User: The target is a bacterial winged helix-turn-helix transcriptional regulator.

Target sequence: MSGNVLNDKTLELIAERFRLLGDPVRLRLLQTLEAGELSVADLVAATGAAQASVSKHLQLLLRGGLVQRRRQGMFVYYSVADGRVFELCDVVCGSLTAYLERELEQLGGHAGGDGEGRTPGHHDQGNG

Starting minibinder: SALQAYKNIRGYLPIILKFAQQNPEFNKRVYNRQLGLAQQYVSPKDLEAVRHYNLLMKAVADEDLDELKKRLKEFLAFVDRKIAQ

Structure prediction before any mutation:
């Protein structure tokens, strides 16, 4: 907890990086790029998003240093600049999953917990 | 639409296949990620597509790169036939 106190300038840079990750389309593009270097056309075909949207989000990711770009003749290819972005996303995803599981347990436990009345007759979660 | 779903699946399958062909070390994280992204377009009512998808997931679980590449090519061919109809 106390091992890494950061100055204000560094905090601003970190906050901006989190803002850059705070968009579902940009997250999907990053996830797709985990499989390697891809063009805008590849990303449009895979994600189904409009080309203008894909291009806009890639420019934001590029400016923020989360992706890099390579030109070869008339073609432009994108790749992840640093694969550690996926480790960050995994930590956040794991934290979110744990939170949601606790919420579901509290709901299930609340429904069955106050007596010895776990919902015994209808504890079957398959009833939709 | 079913046609659009096949087009989206077709967008992912070549990406996964290229990665498998270029990376002899099995990278389960990448395969789980990319197949999970493609799964959104596999209708549970489309039993043939579901079967193809499940064979890919089994190959990933088994970490069998040759089987994975084989099944990716088969699914791609299936999807291409559906789009051409």
């Amino acid at each position: 907890m106390s091992g890494n106190v950061l100055n204000d300038k560094t905090l601003e840079l970190i906050a901006e990086r989190f803002r850059l990750l705070g968009d579902p389309v940009r997250l999907r593009l990053l996830q797709t790029l985990e499989a390697g270097e891809l063009s805008v056309a590849d990303l449009v075909a895979a994600t189904g998003a409009a080309q203008a949207s894909v291009s806009k989000h890639l420019q934001l990711l590029l400016r923020g240093g989360l992706v890099q770009r390579r030109r070869q003749g008339m073609f432009v290819y994108y790749s992840v600049a640093d694969g550690r972005v996926f480790e960050l996303c995994d930590v956040v995803c794991g934290s979110l999953t744990a939170y949601l599981e606790r919420e579901l347990e509290q709901l299930g436990g609340h429904a069955g917990g106050d007596g010895e009345g776990r919902t015994p007759g209808h504890h079957d979660q398959g009833n939709g | 639409s079913a046609l659009q779903a096949y087009k989206n699946i077709r967008g992912y399958l070549p990406i996964i296949l290229k990665f498998a062909q270029q990376n002899p070390e099995f990278n389960k994280r990448v395969y789980n990620r990319q197949l999970g992204l493609a799964q959104q377009y596999v209708s549970p009512k489309d039993l043939e597509a579901v079967r193809h998808y499940n064979l890919l997931m089994k190959a990933v679980a088994d970490e069998d790169l040759d089987e994975l590449k084989k099944r990716l090519k088969e699914f791609l061919a299936f999807v291409d036939r559906k789009i051409a109809q």

Model: All structures and binding effects here are model predictions, with no assay behind them.

User: Does Y12L/Q34L/L37V make the binder stick better? Its Tyr12 hydrogen-bonds to target Thr32 and packs against Thr32 and Ala46. Binder Gln34 bonds to the target's Gln31 backbone and rests on Thr32 and Ala35, while binder Leu37 leans on Gln31.

Model: No, predicted binding is far worse, with no reliable pose. Leucine cannot supply the side-chain hydrogen bonds of tyrosine or glutamine, which may matter, but the mutations cannot be judged separately.

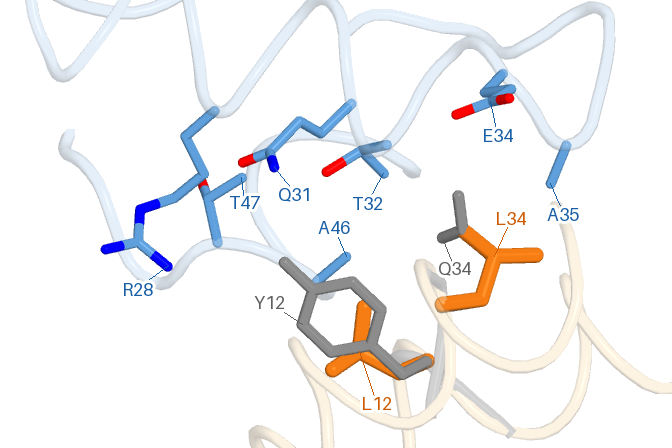
Y12L and Q34L overlaid on the parent's pose near target Gln31, Thr32 and Ala46, with old side chains gray, new ones orange and target residues blue. Only one of the repeated predictions is pictured each time, with dashes for its possible hydrogen bonds; the text counts only contacts that most of the models share.

User: What would you anticipate from G11V/Q34Y/Q40Y? Binder Gly11 grazes target Ala45 and Ala46, binder Gln34 sits against target Gln31, Thr32 and Ala35, and binder Gln40 hydrogen-bonds to target Arg28.

Model: A steep predicted decline. The binder finds no convincing placement. Every replacement is larger, so crowding is plausible.

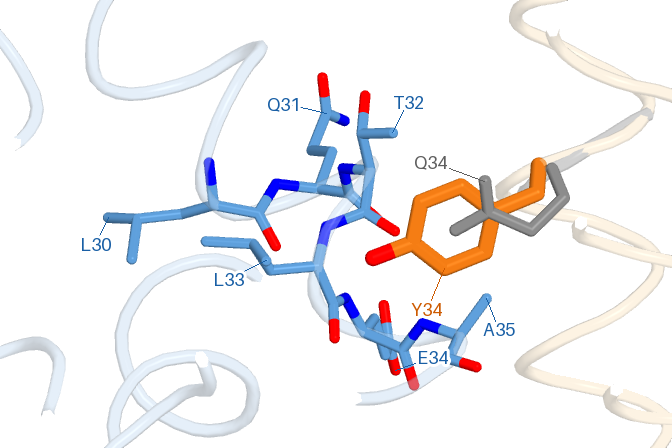
Q34Y overlaid on the parent's pose beside target Gln31, Thr32 and Ala35.

User: Would K18R/F19H/Q40D be a gain or a loss? Binder Lys18 brushes target Glu37, binder Phe19 packs against target Ala35, and binder Gln40 bonds to target Arg28.

Model: A predicted gain, and this candidate becomes the parent. Binder Arg18 forms a salt bridge with target Asp42, His19 hydrogen-bonds to the target's Ala35 backbone, and Asp40 pairs with target Arg28. Complementary charges and an added polar contact probably help, though no mutation earns the credit alone.

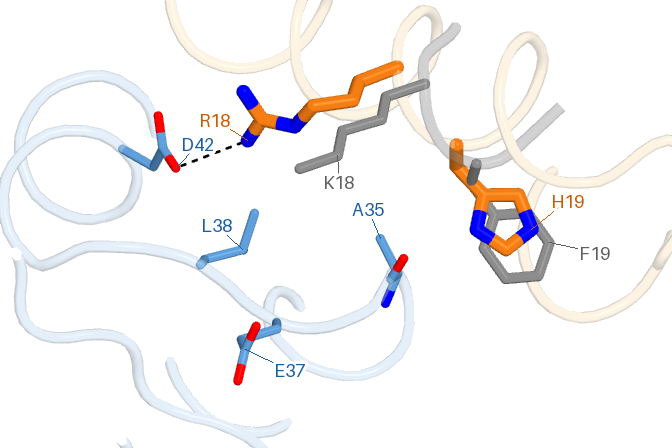
K18R and F19H with target Ala35, Glu37, Leu38 and Asp42.

User: How does Y41N look? Binder Tyr41 now only skims target Arg28, Ala46 and Thr47.

Model: Poor; modelled binding deteriorates. Asn41 has no lasting target contact, and binder Tyr12 loses its hydrogen bond to target Thr32. The large ring may help seat neighboring residues despite its light touch.

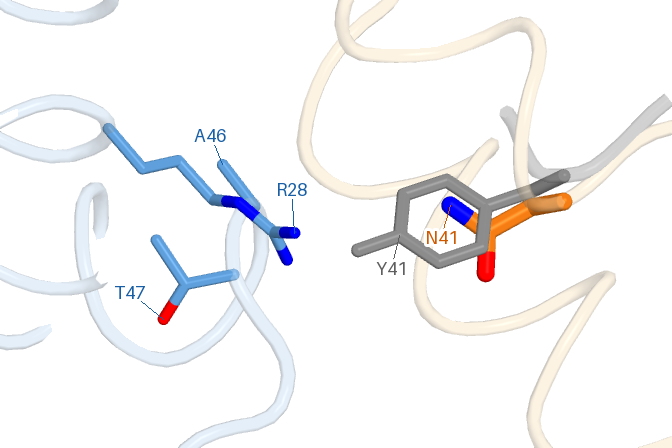
Y41N near target Arg28, Ala46 and Thr47.

User: Where does A61K land relative to the parent? Binder Ala61, in the third helix, makes no steady target contact.

Model: On par, by prediction. Lys61 also stays off the target, so its charge presumably has no partner there. The parent stays.

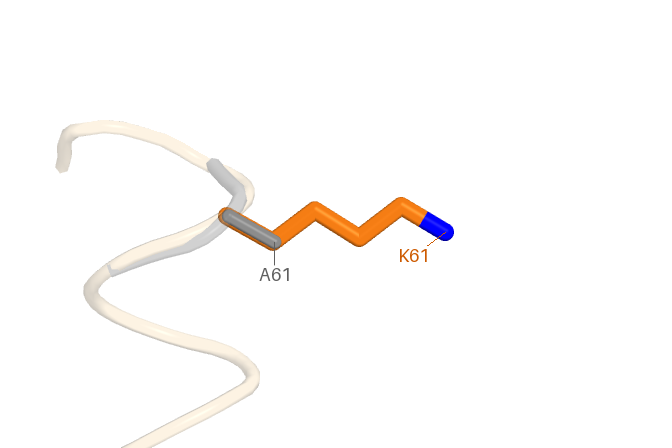
A61K, with no target residue close enough to draw.

User: Does Y41Q improve binding? It replaces the binder tyrosine that skims target Arg28, Ala46 and Thr47.

Model: No, computed binding becomes much worse, and the pose is uncertain. Like asparagine, glutamine offers an amide in place of a broad ring, suggesting that polarity alone is insufficient here.

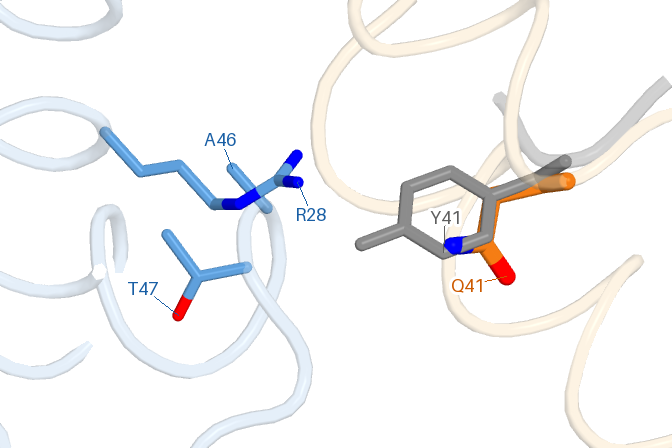
Y41Q near target Arg28, Ala46 and Thr47.

User: What do you expect of Y12L/R33K/L37I? Binder Tyr12 now hydrogen-bonds to target Arg28 as well as Thr32. Binder Arg33 forms salt bridges with target Glu34 and Asp90 and, like binder Leu37, packs against target Gln31.

Model: A large predicted decline, without a trustworthy pose. Lysine keeps the charge and isoleucine the hydrophobicity, but their shapes differ from the originals. Y12L is shared with an earlier candidate that also lost its pose, making it a suspect, though it is never isolated.

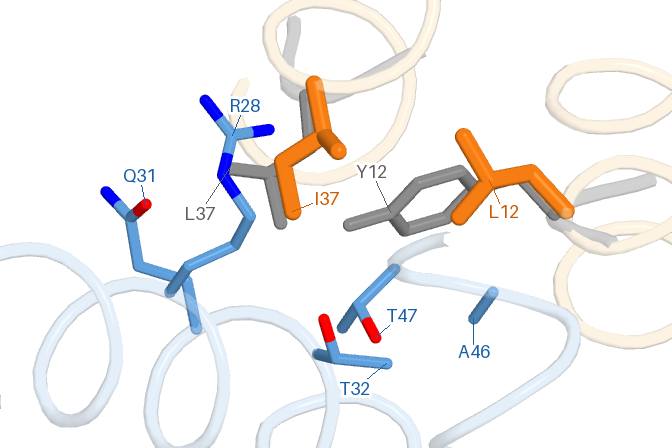
Y12L and L37I near target Arg28, Gln31, Thr32 and Ala46.

User: Is R51Y/A61K/D62E a gain or a loss? The binder's Arg51, Ala61 and Asp62 lie in its third helix, none steadily touching the target.

Model: Neither, in the prediction. The replacements make no lasting contact either, which probably explains the indifference. They are not kept.

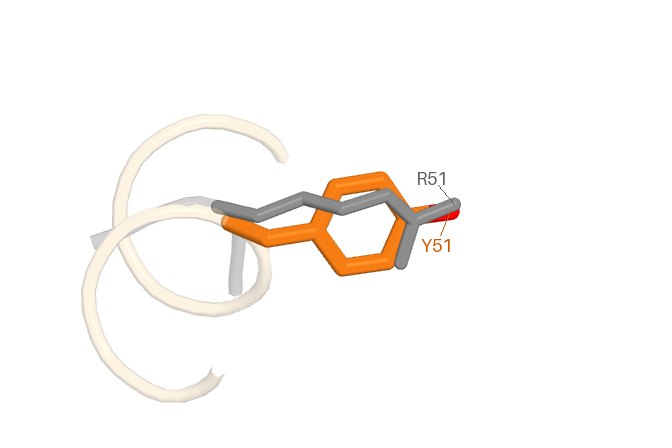
R51Y, with no target residue within drawing range.

User: How does H19F/D40Q/Y41F look? Binder His19 bonds to the target's Ala35 backbone, binder Asp40 pairs with target Arg28, and binder Tyr41 skims target Arg28, Ala46 and Thr47.

Model: Poor; predicted binding falls. Binder Phe19 returns to packing against Ala35, Gln40 trades the salt bridge for a hydrogen bond, and Phe41 skims the same patch. This fits a benefit from His19 or Asp40, but the missing tyrosine hydroxyl could also contribute.

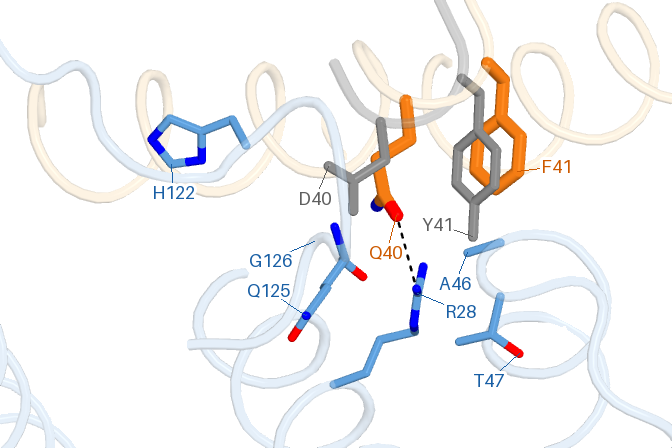
Y41F and D40Q near target Arg28, Ala46 and Thr47.

User: Where does R33H/Q34F/L37W land? Binder Arg33 pairs with target Glu34 and Asp90, binder Gln34 bonds to the target's Gln31 and Thr32 backbone, and binder Leu37 rests on Gln31.

Model: Far below the parent in the model, and the pose shifts. Binder His33 still packs against Gln31 but forms no salt bridge, Phe34 has no steady contact, and Trp37 just grazes target Arg28, Ala46 and Thr47. Binder His19 and Arg29 gain packing on target Ala35 and Glu34, respectively, but binder Tyr12 loses its hydrogen bonds and Arg18 its salt bridge. The bulky rings likely fit poorly against this target helix.

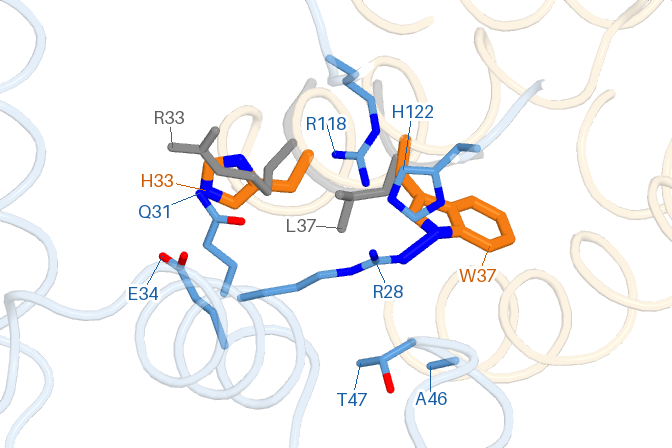
R33H and L37W near target Arg28, Gln31 and Glu34, with the parent overlaid on the candidate's pose.

User: Does N8E/I15Y/R18H strengthen binding? Binder Asn8 brushes the target from Ala45 to Gly48, binder Ile15 packs against target Leu38 and Asp42, and binder Arg18 pairs with Asp42.

Model: No, it is predicted to be far worse, and no dependable pose emerges. Histidine is shorter than arginine and mostly neutral, so it probably serves Asp42 poorly. The larger tyrosine or the added negative charge may also interfere.

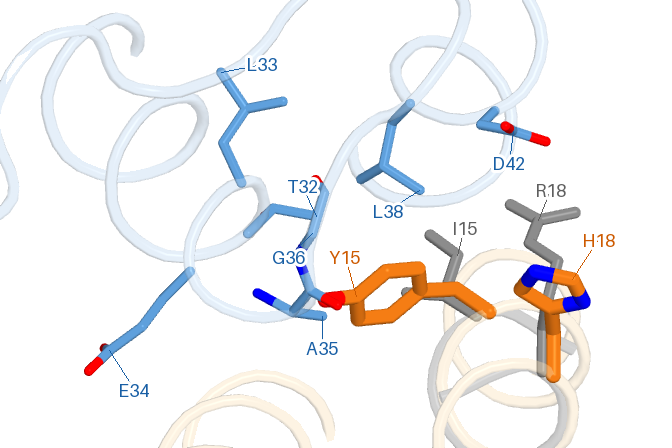
I15Y and R18H overlaid on the parent's pose near target Ala35, Leu38 and Asp42.

User: What would you anticipate from I15L alone, given binder Ile15's packing against target Leu38 and Asp42?

Model: A sharp predicted decline. Leu15 touches the same residues, but binder Val30 loses its packing on target Ala35. Moving the side chain's branch may alter how the binder's helices sit together, although the contacts hardly explain so large a drop.

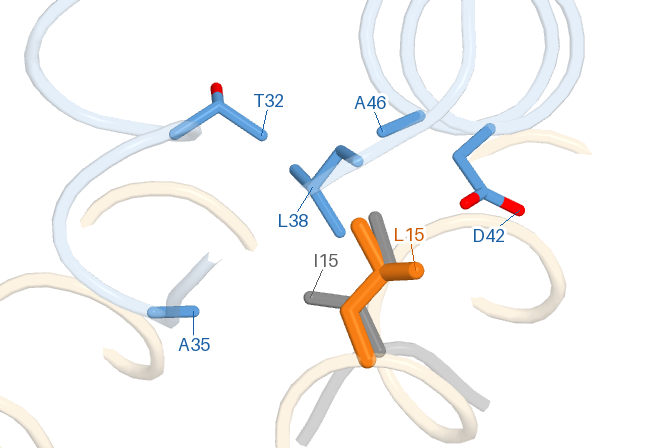
I15L among target Thr32, Ala35, Leu38, Asp42 and Ala46.

User: Would G11Y/I15Y/L37Y be a gain or a loss? Binder Gly11 grazes target Ala45 and Ala46, binder Ile15 meets target Leu38 and Asp42, and binder Leu37 meets target Gln31.

Model: A heavy predicted loss, with the binder's placement unresolved. There may be too little room for these rings, though which one matters most is unclear.

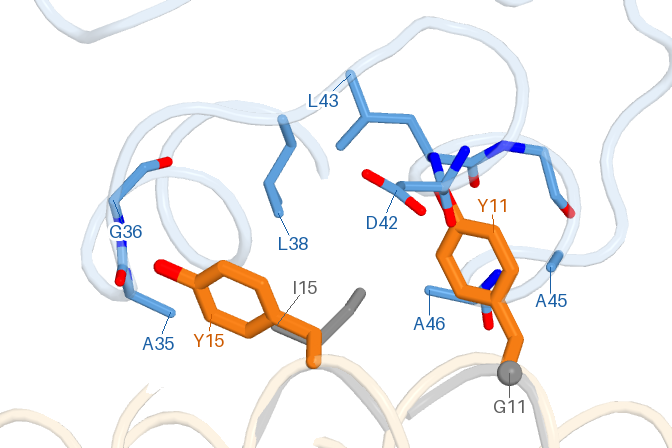
I15Y and G11Y overlaid on the parent's pose near target Leu38, Asp42, Ala45 and Ala46.

User: How does P14K look? Binder Pro14 sits in the first helix without steady target contact.

Model: Very promising: predicted binding improves greatly, and this becomes the parent. Lys14 has no steady contact either, but binder Asn8 gains a hydrogen bond to the target's Ala46 backbone, and binder Arg29 now packs against target Glu34. Proline lacks the backbone NH needed for regular helical hydrogen bonding, so replacing it may let the helix present its other side chains better.

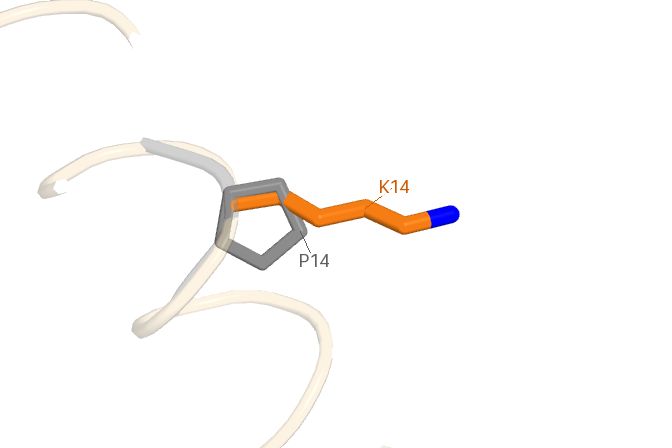
P14K, with no target residue near enough to show.

User: Where does Y12E land? Binder Tyr12 hydrogen-bonds to target Arg28 and Thr32 and packs against Thr32 and Ala46.

Model: Far below the parent, with no credible predicted pose. Glutamate might in principle pair with Arg28, but the site appears to need tyrosine's combination of a packing ring and a hydroxyl.

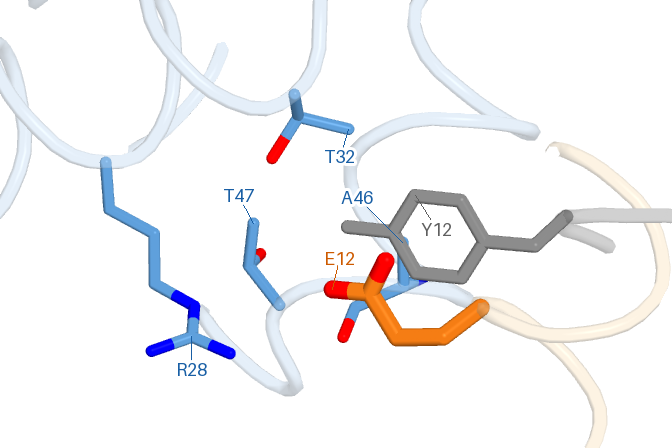
Y12E near target Arg28, Thr32, Ala46 and Thr47.

User: Does Y12F/L37R/Y41D help binding? Binder Tyr12 bonds to target Arg28 and Thr32. Binder Leu37 now packs against target Gln31 and Thr32 and makes a backbone hydrogen bond to Arg28, while binder Tyr41 bonds to the target's Thr47 backbone.

Model: No, modelled binding is much worse and the pose unreliable. The tyrosine hydroxyls disappear, and a positive charge is placed near target Arg28. Either could hurt, so this does not show whether phenylalanine alone would serve at binder position 12.

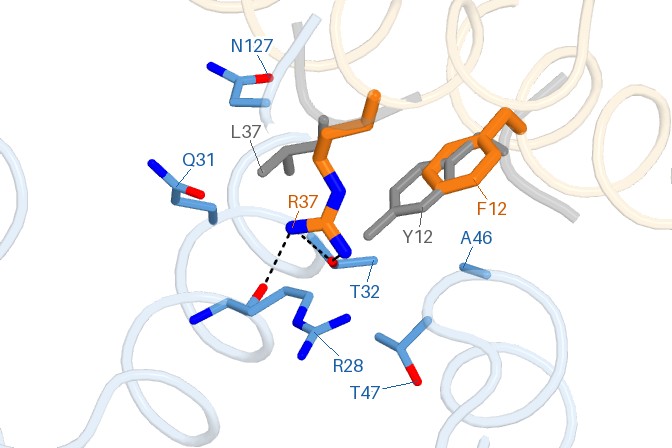
L37R and Y12F near target Arg28, Gln31, Thr32 and Ala46.

User: What do you expect from R33H/Q34H/Y41F? Binder Arg33 pairs with target Glu34 and Asp90, while binder Gln34 bonds to the target backbone at Gln31 and Thr32, and binder Tyr41 at Thr47.

Model: A severe predicted decline, with no settled pose. The histidines probably cannot match arginine's charge or glutamine's geometry, and phenylalanine has no hydroxyl to offer Thr47.

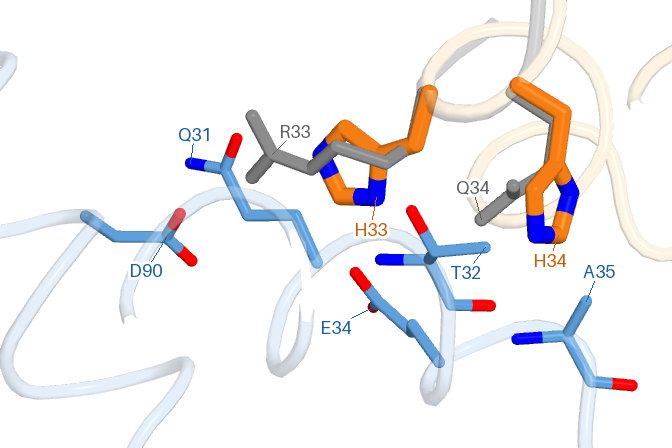
Q34H and R33H overlaid on the parent's pose near target Gln31, Thr32, Glu34 and Asp90.

User: Is R33A a gain or a loss? Binder Arg33 packs against target Gln31 and pairs with Glu34 and Asp90.

Model: A predicted loss. Ala33 only brushes Gln31 and Glu34, the salt bridges vanish, and binder Gln34 loses its bond to the target's Thr32 backbone. Arginine seems both to match the acidic patch and to steady its neighbor.

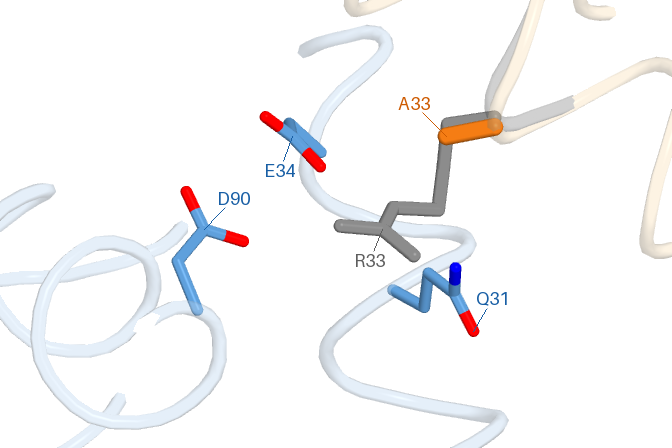
R33A with target Gln31, Glu34 and Asp90.

User: How does N8L look? Binder Asn8 hydrogen-bonds to the target's Ala46 backbone.

Model: Poor; computed binding weakens. Leu8 merely skims the target from Ala45 to Gly48. Binder Leu37 also loses its packing on target Thr32, and binder Tyr41 its bond to target Thr47. The exposed backbone at this helix end likely suits an amide better than a hydrocarbon.

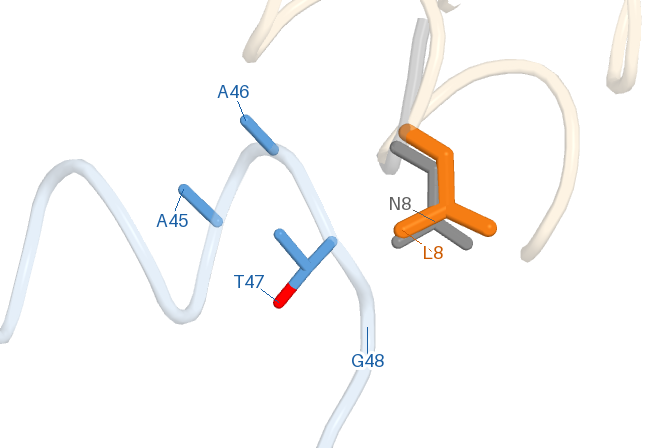
N8L beside target Ala45, Ala46, Thr47 and Gly48.

User: Which design is best overall?

Model: The one carrying P14K/K18R/F19H/Q40D. It is predicted to bind far better than the start, with a confidently modelled interface.

Final sequence: SALQAYKNIRGYLKIILRHAQQNPEFNKRVYNRQLGLAQDYVSPKDLEAVRHYNLLMKAVADEDLDELKKRLKEFLAFVDRKIAQ

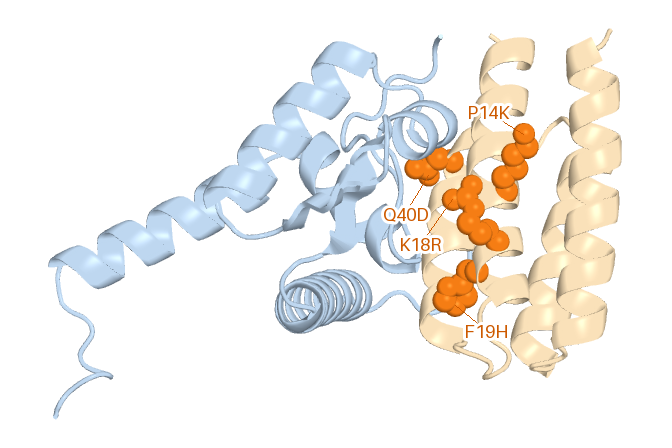
The final complex, with the target pale blue, the binder pale orange and side chains that differ from the start as orange spheres.

User: What does this target want from a binder?

Model: The predictions favor a close fit from the binder's first two helices. Binder Tyr12 supplies a ring against target Thr32 and Ala46 and hydrogen bonds to Arg28 and Thr32. Binder Ile15, Val30 and Leu37 provide compact hydrophobic packing against target Leu38, Ala35 and Gln31, respectively.

The favored charges are complementary: binder Arg18 faces target Asp42, binder Arg29 and Arg33 face target Glu34 and Asp90, and binder Asp40 faces target Arg28. Polar side chains meet the target's backbone, with binder Asn8 at Ala46, His19 at Ala35, Gln34 at Gln31 and Thr32, and Tyr41 at Thr47. Support varies, since binder positions 18, 19, 34, 37 and 40 change only in combinations, and 29 and 30 never change.

The predictions also favor lysine over proline at binder position 14, while the third-helix mutations make little difference. They argue against replacing the binder's Tyr12 or Tyr41, stripping the polar groups from Asn8 or Arg33, crowding the interface with several large residues, and assuming that leucine can stand in for Ile15.